# Antibody variants against a selenoprotein W-related protein

The target was a selenoprotein W-related protein from Pseudomonadota: MKPWHHGLPETKQFVVFPPLGQELAFKASKERIGAHLRQVFPGLEFELADTGLYEGASVMPMCGTVGGPTSRMFAPPSEFKIREIETVLEDFDFGRTGLS

The starting antibody Fv, numbered sequentially along each chain, was: VH: EVKLHQSGAELVNPGASVKISCKAPGYTSRKYRIEWVKQRPGHGLEWIGEITPRSGNTNYNEKFKDKATFTADTSSNTAYMQLSSLTSDDSAVYYCAKGRGRYWGQGTTVTVSS VL: DIELTQSPSSMYASLGERVTITCKASQDVGALLNWFQQKPGKSPKTLIYHARILMDGVPSRFSGSGSGQDYSLIISSLEFEDMGIYYCLQTVIFPSTFGGGTKLELK

Modelled complex:
Amino acid sequence: MKPWHHGLPETKQFVVFPPLGQELAFKASKERIGAHLRQVFPGLEFELADTGLYEGASVMPMCGTVGGPTSRMFAPPSEFKIREIETVLEDFDFGRTGLS
Amino acid sequence: EVKLHQSGAELVNPGASVKISCKAPGYTSRKYRIEWVKQRPGHGLEWIGEITPRSGNTNYNEKFKDKATFTADTSSNTAYMQLSSLTSDDSAVYYCAKGRGRYWGQGTTVTVSS
Amino acid sequence: DIELTQSPSSMYASLGERVTITCKASQDVGALLNWFQQKPGKSPKTLIYHARILMDGVPSRFSGSGSGQDYSLIISSLEFEDMGIYYCLQTVIFPSTFGGGTKLELK
Repeated sequence: MKPWHHGLPETKQFVVFPPLGQELAFKASKERIGAHLRQVFPGLEFELADTGLYEGASVMPMCGTVGGPTSRMFAPPSEFKIREIETVLEDFDFGRTGLS
Repeated sequence: EVKLHQSGAELVNPGASVKISCKAPGYTSRKYRIEWVKQRPGHGLEWIGEITPRSGNTNYNEKFKDKATFTADTSSNTAYMQLSSLTSDDSAVYYCAKGRGRYWGQGTTVTVSS
Repeated sequence: DIELTQSPSSMYASLGERVTITCKASQDVGALLNWFQQKPGKSPKTLIYHARILMDGVPSRFSGSGSGQDYSLIISSLEFEDMGIYYCLQTVIFPSTFGGGTKLELK
């Protein structure tokens, strides 16, 4: 059975969420994080959120457009692409945490 | 500057065990992990596995799961690899690494006598 | 396991020459490929991580490119201190694996 997004172009837009408990360090590093992600993934766009979802940094693909007269849908990327981006974020040093 | 400091060279008998240490700088994130690598002439480099010291989680390359055992002491920022049942095939230089292979220790030479 | 095939296995180059070393992965490893240098009797020194990001203190004559399965390390103008063996390393697909190395010697 083909998934609902069969034939749609893959999204190039993502939302990045900070690790829970590191939101302030993440916020302080947003410019560096954004620059790094653009350098590593030059064809992708990233929106950096203020609120974390999980213990580690996480990524949500943006598969639809909002507010337009006709919604435009995009296919989600492979699970490997999500893992790839999250691993790149894991390698980013936000400095010491307050959880010592 | 990030430096990993490994314990000194070991000369050991076949069948024995050896424990190699790797000391990292004093600042460590919760996701900090230590990776272990074997290098022999003619066999290239082989990834042995990794440990996340804060959780104790380990991942071993299947080739080494019966050979290597990882432990860590977070209070001293030191990770350990024990190699058991040593044979001549275990003679090698062993490196620890950090940050998905971004930072490397100086290496520890293990020589298993004949 | 992911096989990383480096080319060439060895080469000679002159000072000031542009050097390109390649690494081909047996499957997609994305951006999670590192390049490191090892000089005789010394420990590895990582030059590039995330395929194209220079480690701090690495000269700008080094660069990395590629994605998917095909990667290159480029030295824009070879210097004497650049002799040694260069390796690629993938760190995304368990277990992590290394290329066979490329020995770079001065002509």

Every structure and outcome described here was computed rather than measured.

## Light-chain G30N and Y49N

The first candidate combined light-chain G30N and Y49N and was far inferior to the starting design by the score. G30, in CDR-L1, had grazed target F80 and E84, while framework Y49 had rested against target H36. No reliable binding mode emerged. Crowding at the glycine or loss of the aromatic ring could have been responsible, and the start remained the working design.

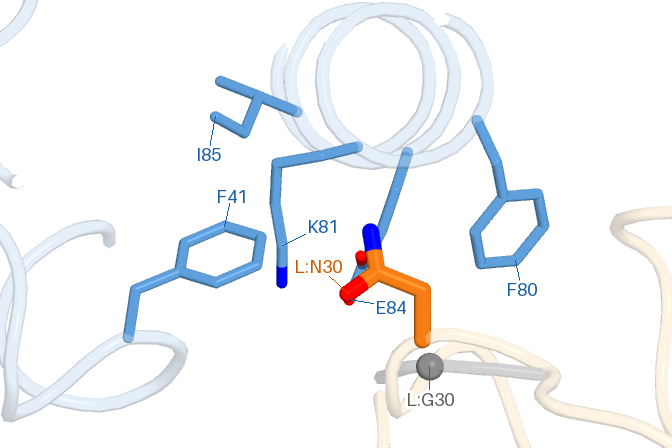
Light-chain G30N overlaid on the earlier pose near target F80 and E84, with old side chains gray, new ones orange and target residues blue. Here and below, any dashes link polar atoms that lie close in one sampled model; the text counts only contacts that most of the models share.

## Heavy-chain K31S and R33I, light-chain D28E

Heavy-chain K31S and R33I with light-chain D28E scored about level with the working design and were not kept. The CDR-H1 changes removed K31's faint contact and R33's salt bridge with target E90. Meanwhile, the longer glutamate in CDR-L1 packed against target F80, and light-chain R52 gained a hydrogen bond to the target V40 backbone. Gains may have offset losses.

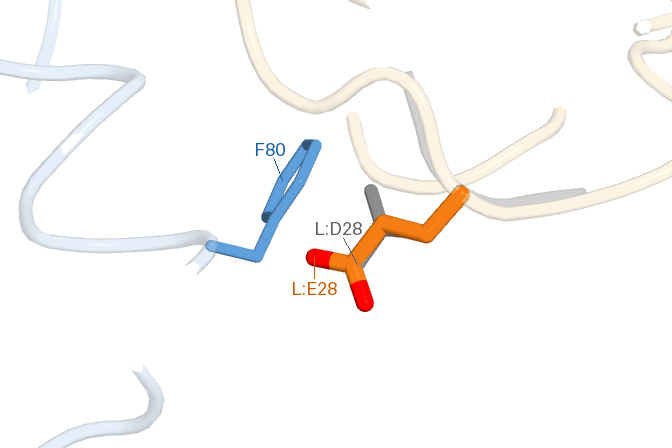
Light-chain D28E beside target F80.

## Heavy-chain R102Q, light-chain A31G and I53L

Together, heavy-chain R102Q and light-chain A31G and I53L were predicted to destabilize the complex severely. R102, in CDR-H3, had hydrogen-bonded to the target D91 backbone. A31, in CDR-L1, had touched target F41 and bonded through its backbone to E84, while I53, in CDR-L2, had covered target H36, Q39 and V40. With three contact sites altered and no dependable pose, the cause stayed unresolved.

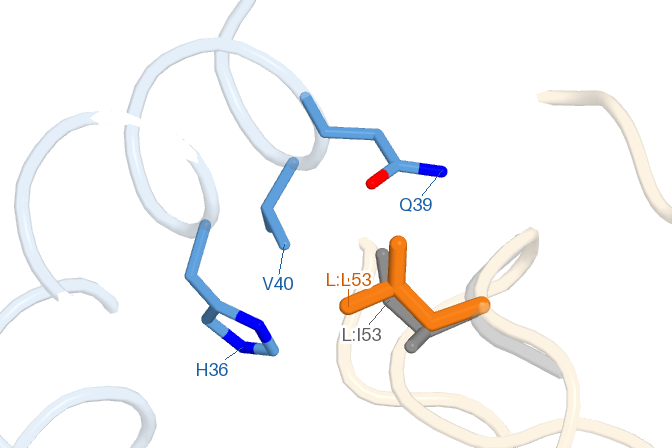
Light-chain I53L overlaid on the earlier pose, with target H36, Q39 and V40.

## Heavy-chain Y27L, light-chain Y49H

Pairing heavy-chain Y27L with light-chain Y49H gave a greatly inferior score. The tyrosines had lain against target R96 and H36, respectively, and the candidate could not be placed with confidence. Both replacements offered less surface for packing, though neither was tested alone.

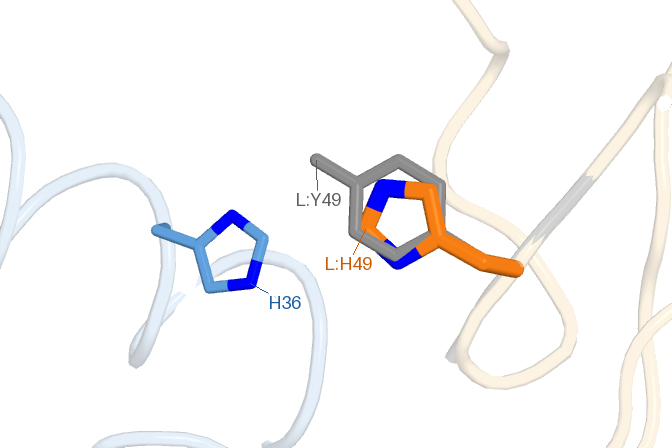
Light-chain Y49H overlaid on the earlier pose beside target H36.

## Light-chain A31D and R52Y

Light-chain A31D and R52Y were predicted to be strongly destabilizing. A31 had sat against target F41 and E84, and R52, in CDR-L2, had skimmed target Q39, V40 and P42. The new arrangement was uncertain, but a carboxylate between an aromatic ring and another acid would plausibly be unfavorable.

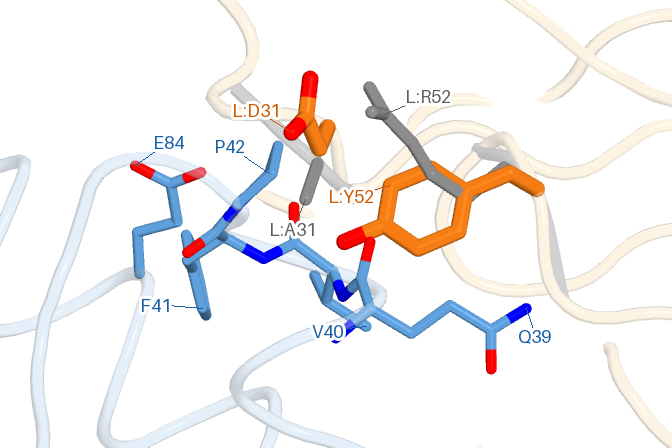
Light-chain R52Y and A31D overlaid on the earlier pose, with target Q39, V40, F41, P42 and E84.

## Heavy-chain T28D and K31Y, light-chain L32N

The candidate carrying heavy-chain T28D and K31Y with light-chain L32N was inferior by a wide margin in the score and lacked a trustworthy pose. In CDR-H1, T28 had made no lasting contact and K31 had only brushed target E90. L32, in CDR-L1, had packed on target T87, so making it polar may have cost a useful hydrophobic contact.

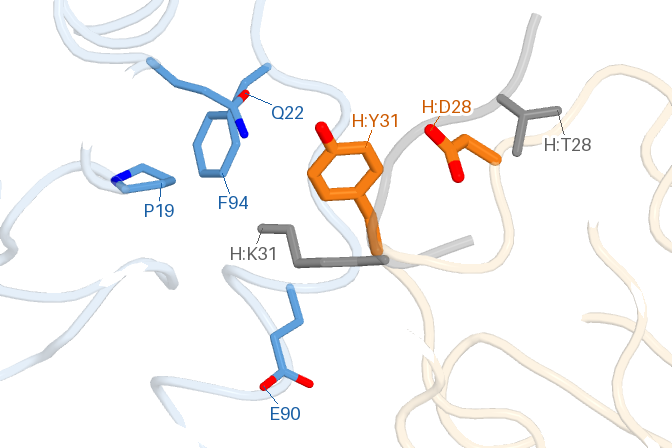
Heavy-chain K31Y and T28D, with target P19, Q22, E90 and F94.

## Heavy-chain R30I and R102K, light-chain I93V

A large destabilization was predicted for heavy-chain R30I and R102K with light-chain I93V. R30, in CDR-H1, had held no consistent contact, but R102 had bonded to the target D91 backbone and I93, in CDR-L3, had leaned on target F80. No convincing complex emerged. Lysine preserves charge without arginine's hydrogen-bonding geometry, and valine shortens the hydrophobic reach; either could have mattered.

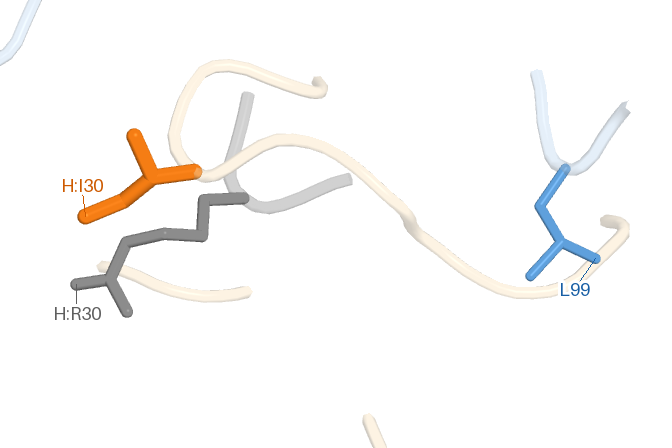
Heavy-chain R30I near target L99.

## Heavy-chain R102T, light-chain R52H

Heavy-chain R102T with light-chain R52H was also far inferior by the score, with its placement unresolved. Threonine was probably too short to reproduce R102's bond to the target D91 backbone, while R52 had only skirted target Q39, V40 and P42. Losing two positive charges may also have hurt near this acidic surface.

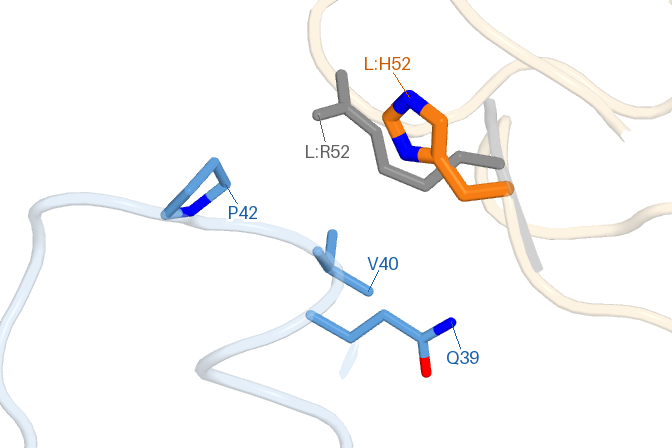
Light-chain R52H with target Q39, V40 and P42.

## Heavy-chain R30Y

On its own, heavy-chain R30Y left the score essentially unchanged. The tyrosine settled against target G56, where the arginine had lacked a stable partner. That extra contact apparently added little, and the change was not adopted.

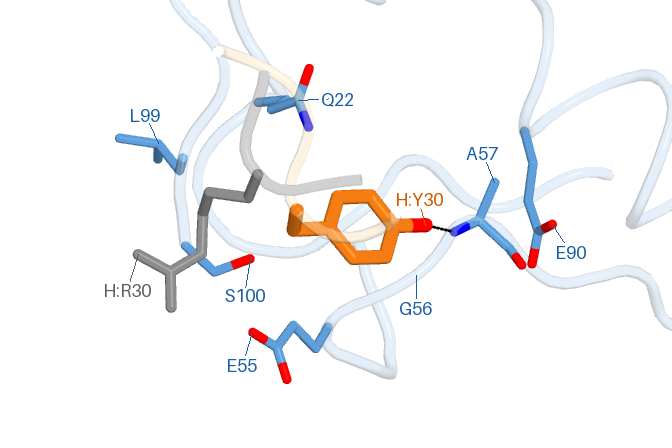
Heavy-chain R30Y with surrounding target residues, including Q22, E55 and G56.

## Light-chain V92L

Light-chain V92L was predicted to stabilize the complex and entered the working design. In CDR-L3, valine had packed on target F80; leucine reached R83 and E84 along the same helix, and light-chain L32 gained contact with target V88. Charged side chains have aliphatic stems, and the longer leucine probably made use of them.

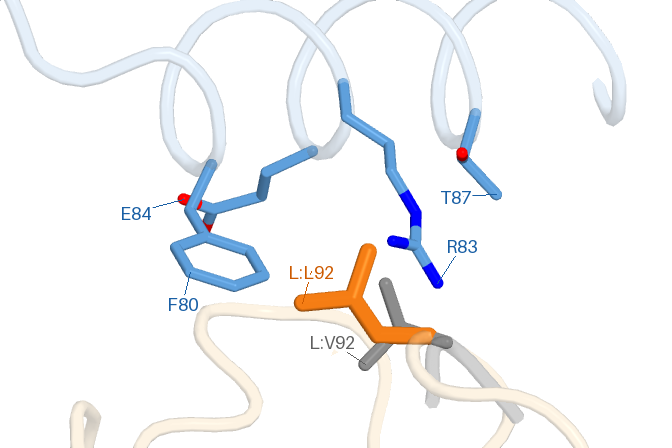
Light-chain V92L with target F80, R83, E84 and T87.

## Heavy-chain R33E

Reversing a charge with heavy-chain R33E proved inferior by the score. The salt bridge to target E90 disappeared, and glutamate found no replacement partner. Since isoleucine here had been tolerated alongside other changes, repulsion from E90 may have mattered beyond the lost bridge. Arginine stayed.

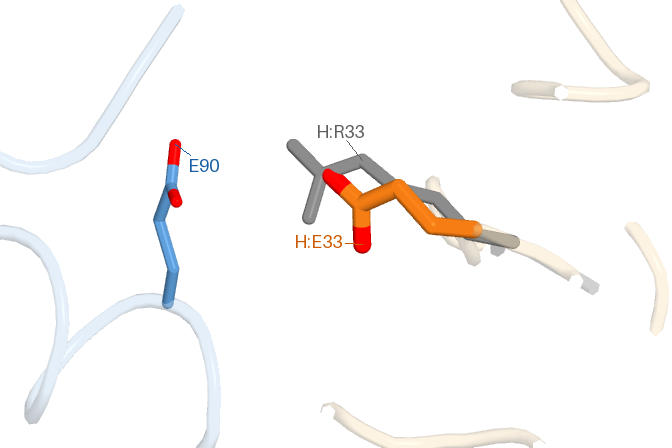
Heavy-chain R33E and target E90.

## Heavy-chain R33Y, R100L and R102K

Heavy-chain R33Y, R100L and R102K were predicted to destabilize the complex greatly, and no credible pose remained. R33 had paired with target E90, R102 had bonded to the D91 backbone, and R100, in CDR-H3, had formed salt bridges to both target acids while packing on T87. The replacements probably left those carboxylates poorly complemented.

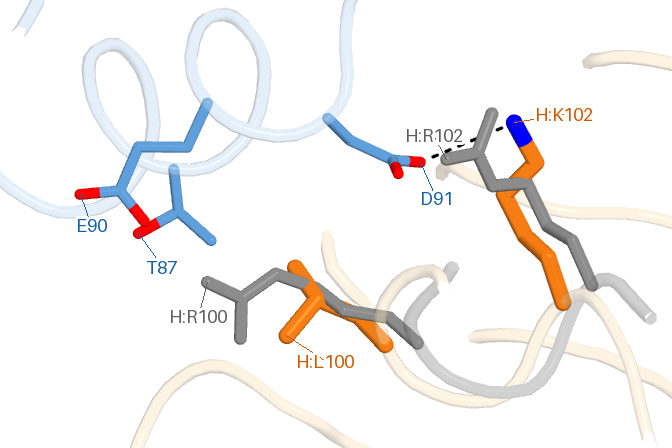
Heavy-chain R100L and R102K with target T87, E90 and D91.

## Light-chain D28A, A31V and I53V

Light-chain D28A, A31V and I53V were together superior by the score, and all three were carried forward. A28 lightly touched target F80, which aspartate had not steadily contacted in the working design. V31 retained the F41 contact and backbone bond to E84 while adding packing on target V40 and E84. V53 kept target H36 and Q39 but released V40, which light-chain R52 now packed against. A better fit around V40 was plausible, though no change was isolated.

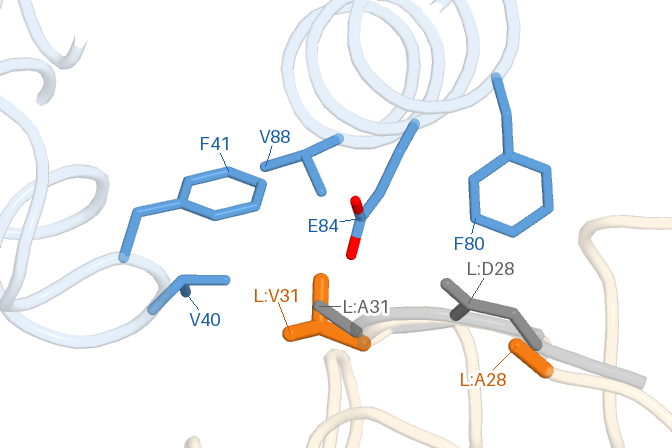
Light-chain A31V and D28A with target V40, F41, F80, E84 and V88.

## Light-chain H50S

Light-chain H50S was predicted to destabilize the complex and was dropped. This CDR-L2 histidine had hydrogen-bonded to target H36 and D91 and packed on V40, V88 and D91; serine kept only V40. Light-chain L32 and L92 and heavy-chain R100 also lost packing. New heavy-chain contacts, including a salt bridge from R102 to target D91, did not compensate. The imidazole seemed valuable for spanning two target helices.

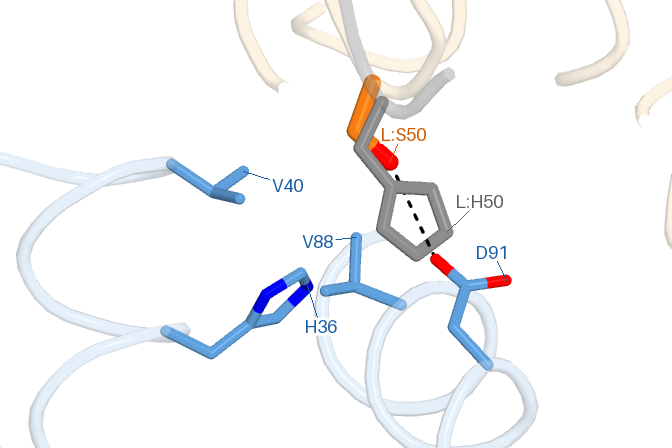
Light-chain H50S with target H36, V40, V88 and D91.

## Heavy-chain G99Q and R100P

By the score, heavy-chain G99Q with R100P was much inferior to the working design. G99 had just reached target D91, and R100 had bridged E90 and D91. The resulting pose was unreliable. Proline cannot form those salt bridges, and both changes could have restricted the short CDR-H3 backbone.

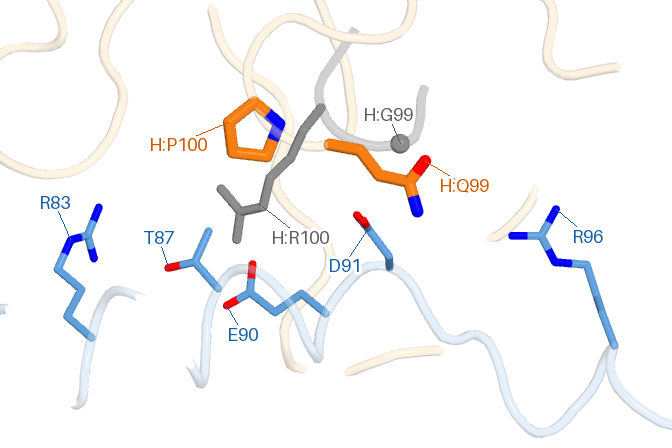
Heavy-chain R100P and G99Q with target R83, T87, E90, D91 and R96.

## Heavy-chain R100N, light-chain V29Y and V31Y

Combining heavy-chain R100N with light-chain V29Y and V31Y brought a severe predicted destabilization and no well-defined binding mode. Asparagine removed the charge facing target E90 and D91. In CDR-L1, V29 had grazed target F80 and V31 had nestled among V40, F41 and E84, where tyrosine may have been too bulky.

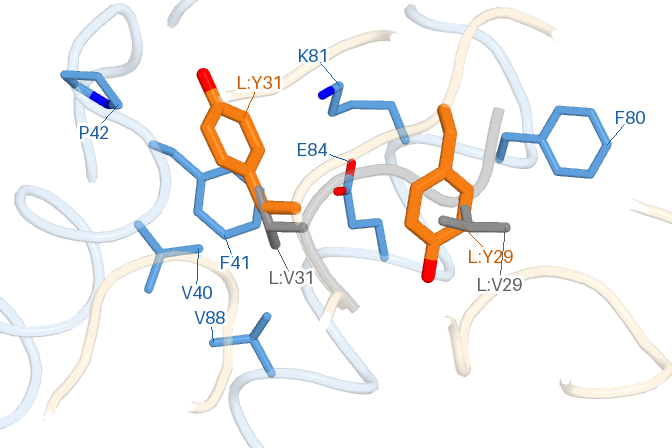
Light-chain V31Y and V29Y with nearby target residues, including V40, F41, F80 and E84.

## Heavy-chain R30Y, light-chain A51L

Heavy-chain R30Y with light-chain A51L was superior by the score, and both were retained. R30, by now salt-bridged to target E55, gave way to a tyrosine packed on Q22. Position 51 in CDR-L2 made no persistent target contact with either side chain, but light-chain H50 gained packing on target H36, and R52 shifted its packing from Q39 and V40 to P42. L51 may have adjusted the loop. R30Y alone had been neutral in an earlier background, however, and the contacts did not settle which change helped.

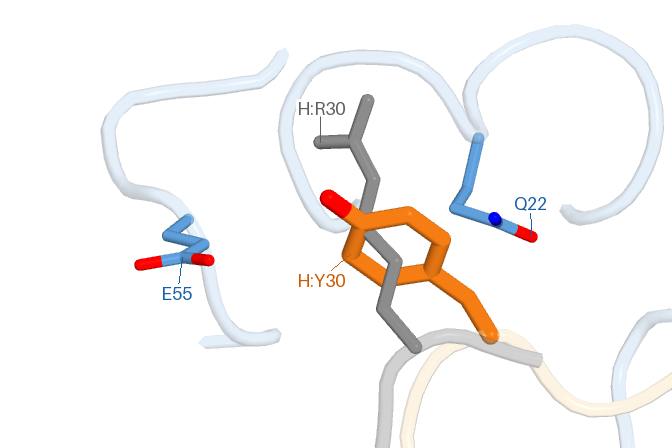
Heavy-chain R30Y with target Q22 and E55, the old binder overlaid on the new pose.

## The resulting design and the target's preferences

The best design overall was: VH: EVKLHQSGAELVNPGASVKISCKAPGYTSYKYRIEWVKQRPGHGLEWIGEITPRSGNTNYNEKFKDKATFTADTSSNTAYMQLSSLTSDDSAVYYCAKGRGRYWGQGTTVTVSS VL: DIELTQSPSSMYASLGERVTITCKASQAVGVLLNWFQQKPGKSPKTLIYHLRVLMDGVPSRFSGSGSGQDYSLIISSLEFEDMGIYYCLQTLIFPSTFGGGTKLELK

It carried heavy-chain R30Y and light-chain D28A, A31V, A51L, I53V and V92L. It was far superior to the start by the score, although its predicted interface was only moderately confident.

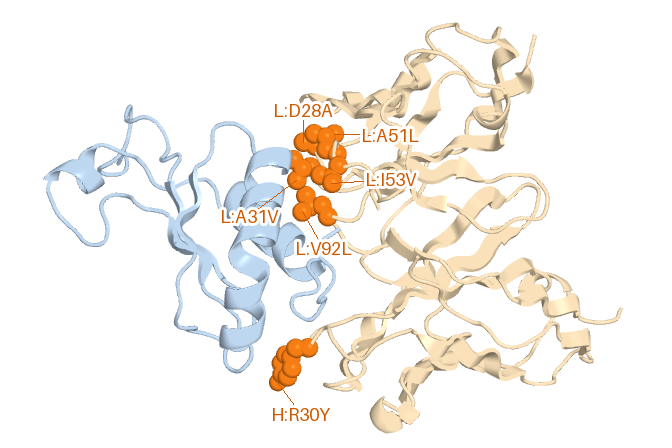
The whole final complex, with the target pale blue, the binder pale orange and side chains that differ from the start as orange spheres.

The predictions favored positive charge and hydrogen-bond donors facing target E90 and D91, supplied by heavy-chain R33, R100 and R102. Acid at position 33 was disfavored. Every candidate replacing R100 or R102 fared much worse, though always with other changes present.

On the light chain, they favored histidine at 50 to link target H36 and D91, and leucine at 92 against target F80 and R83. The best design also placed light-chain V31 against target V40 and F41, L32 against T87 and V88, and Y49 and V53 against H36. The pattern favored was modest adjustment of aliphatic size around a preserved polar center. With the caution that these came from combined changes, the predictions argued against acidic or bulky residues at light-chain 31, a polar residue at 32, and giving up the tyrosine at 49.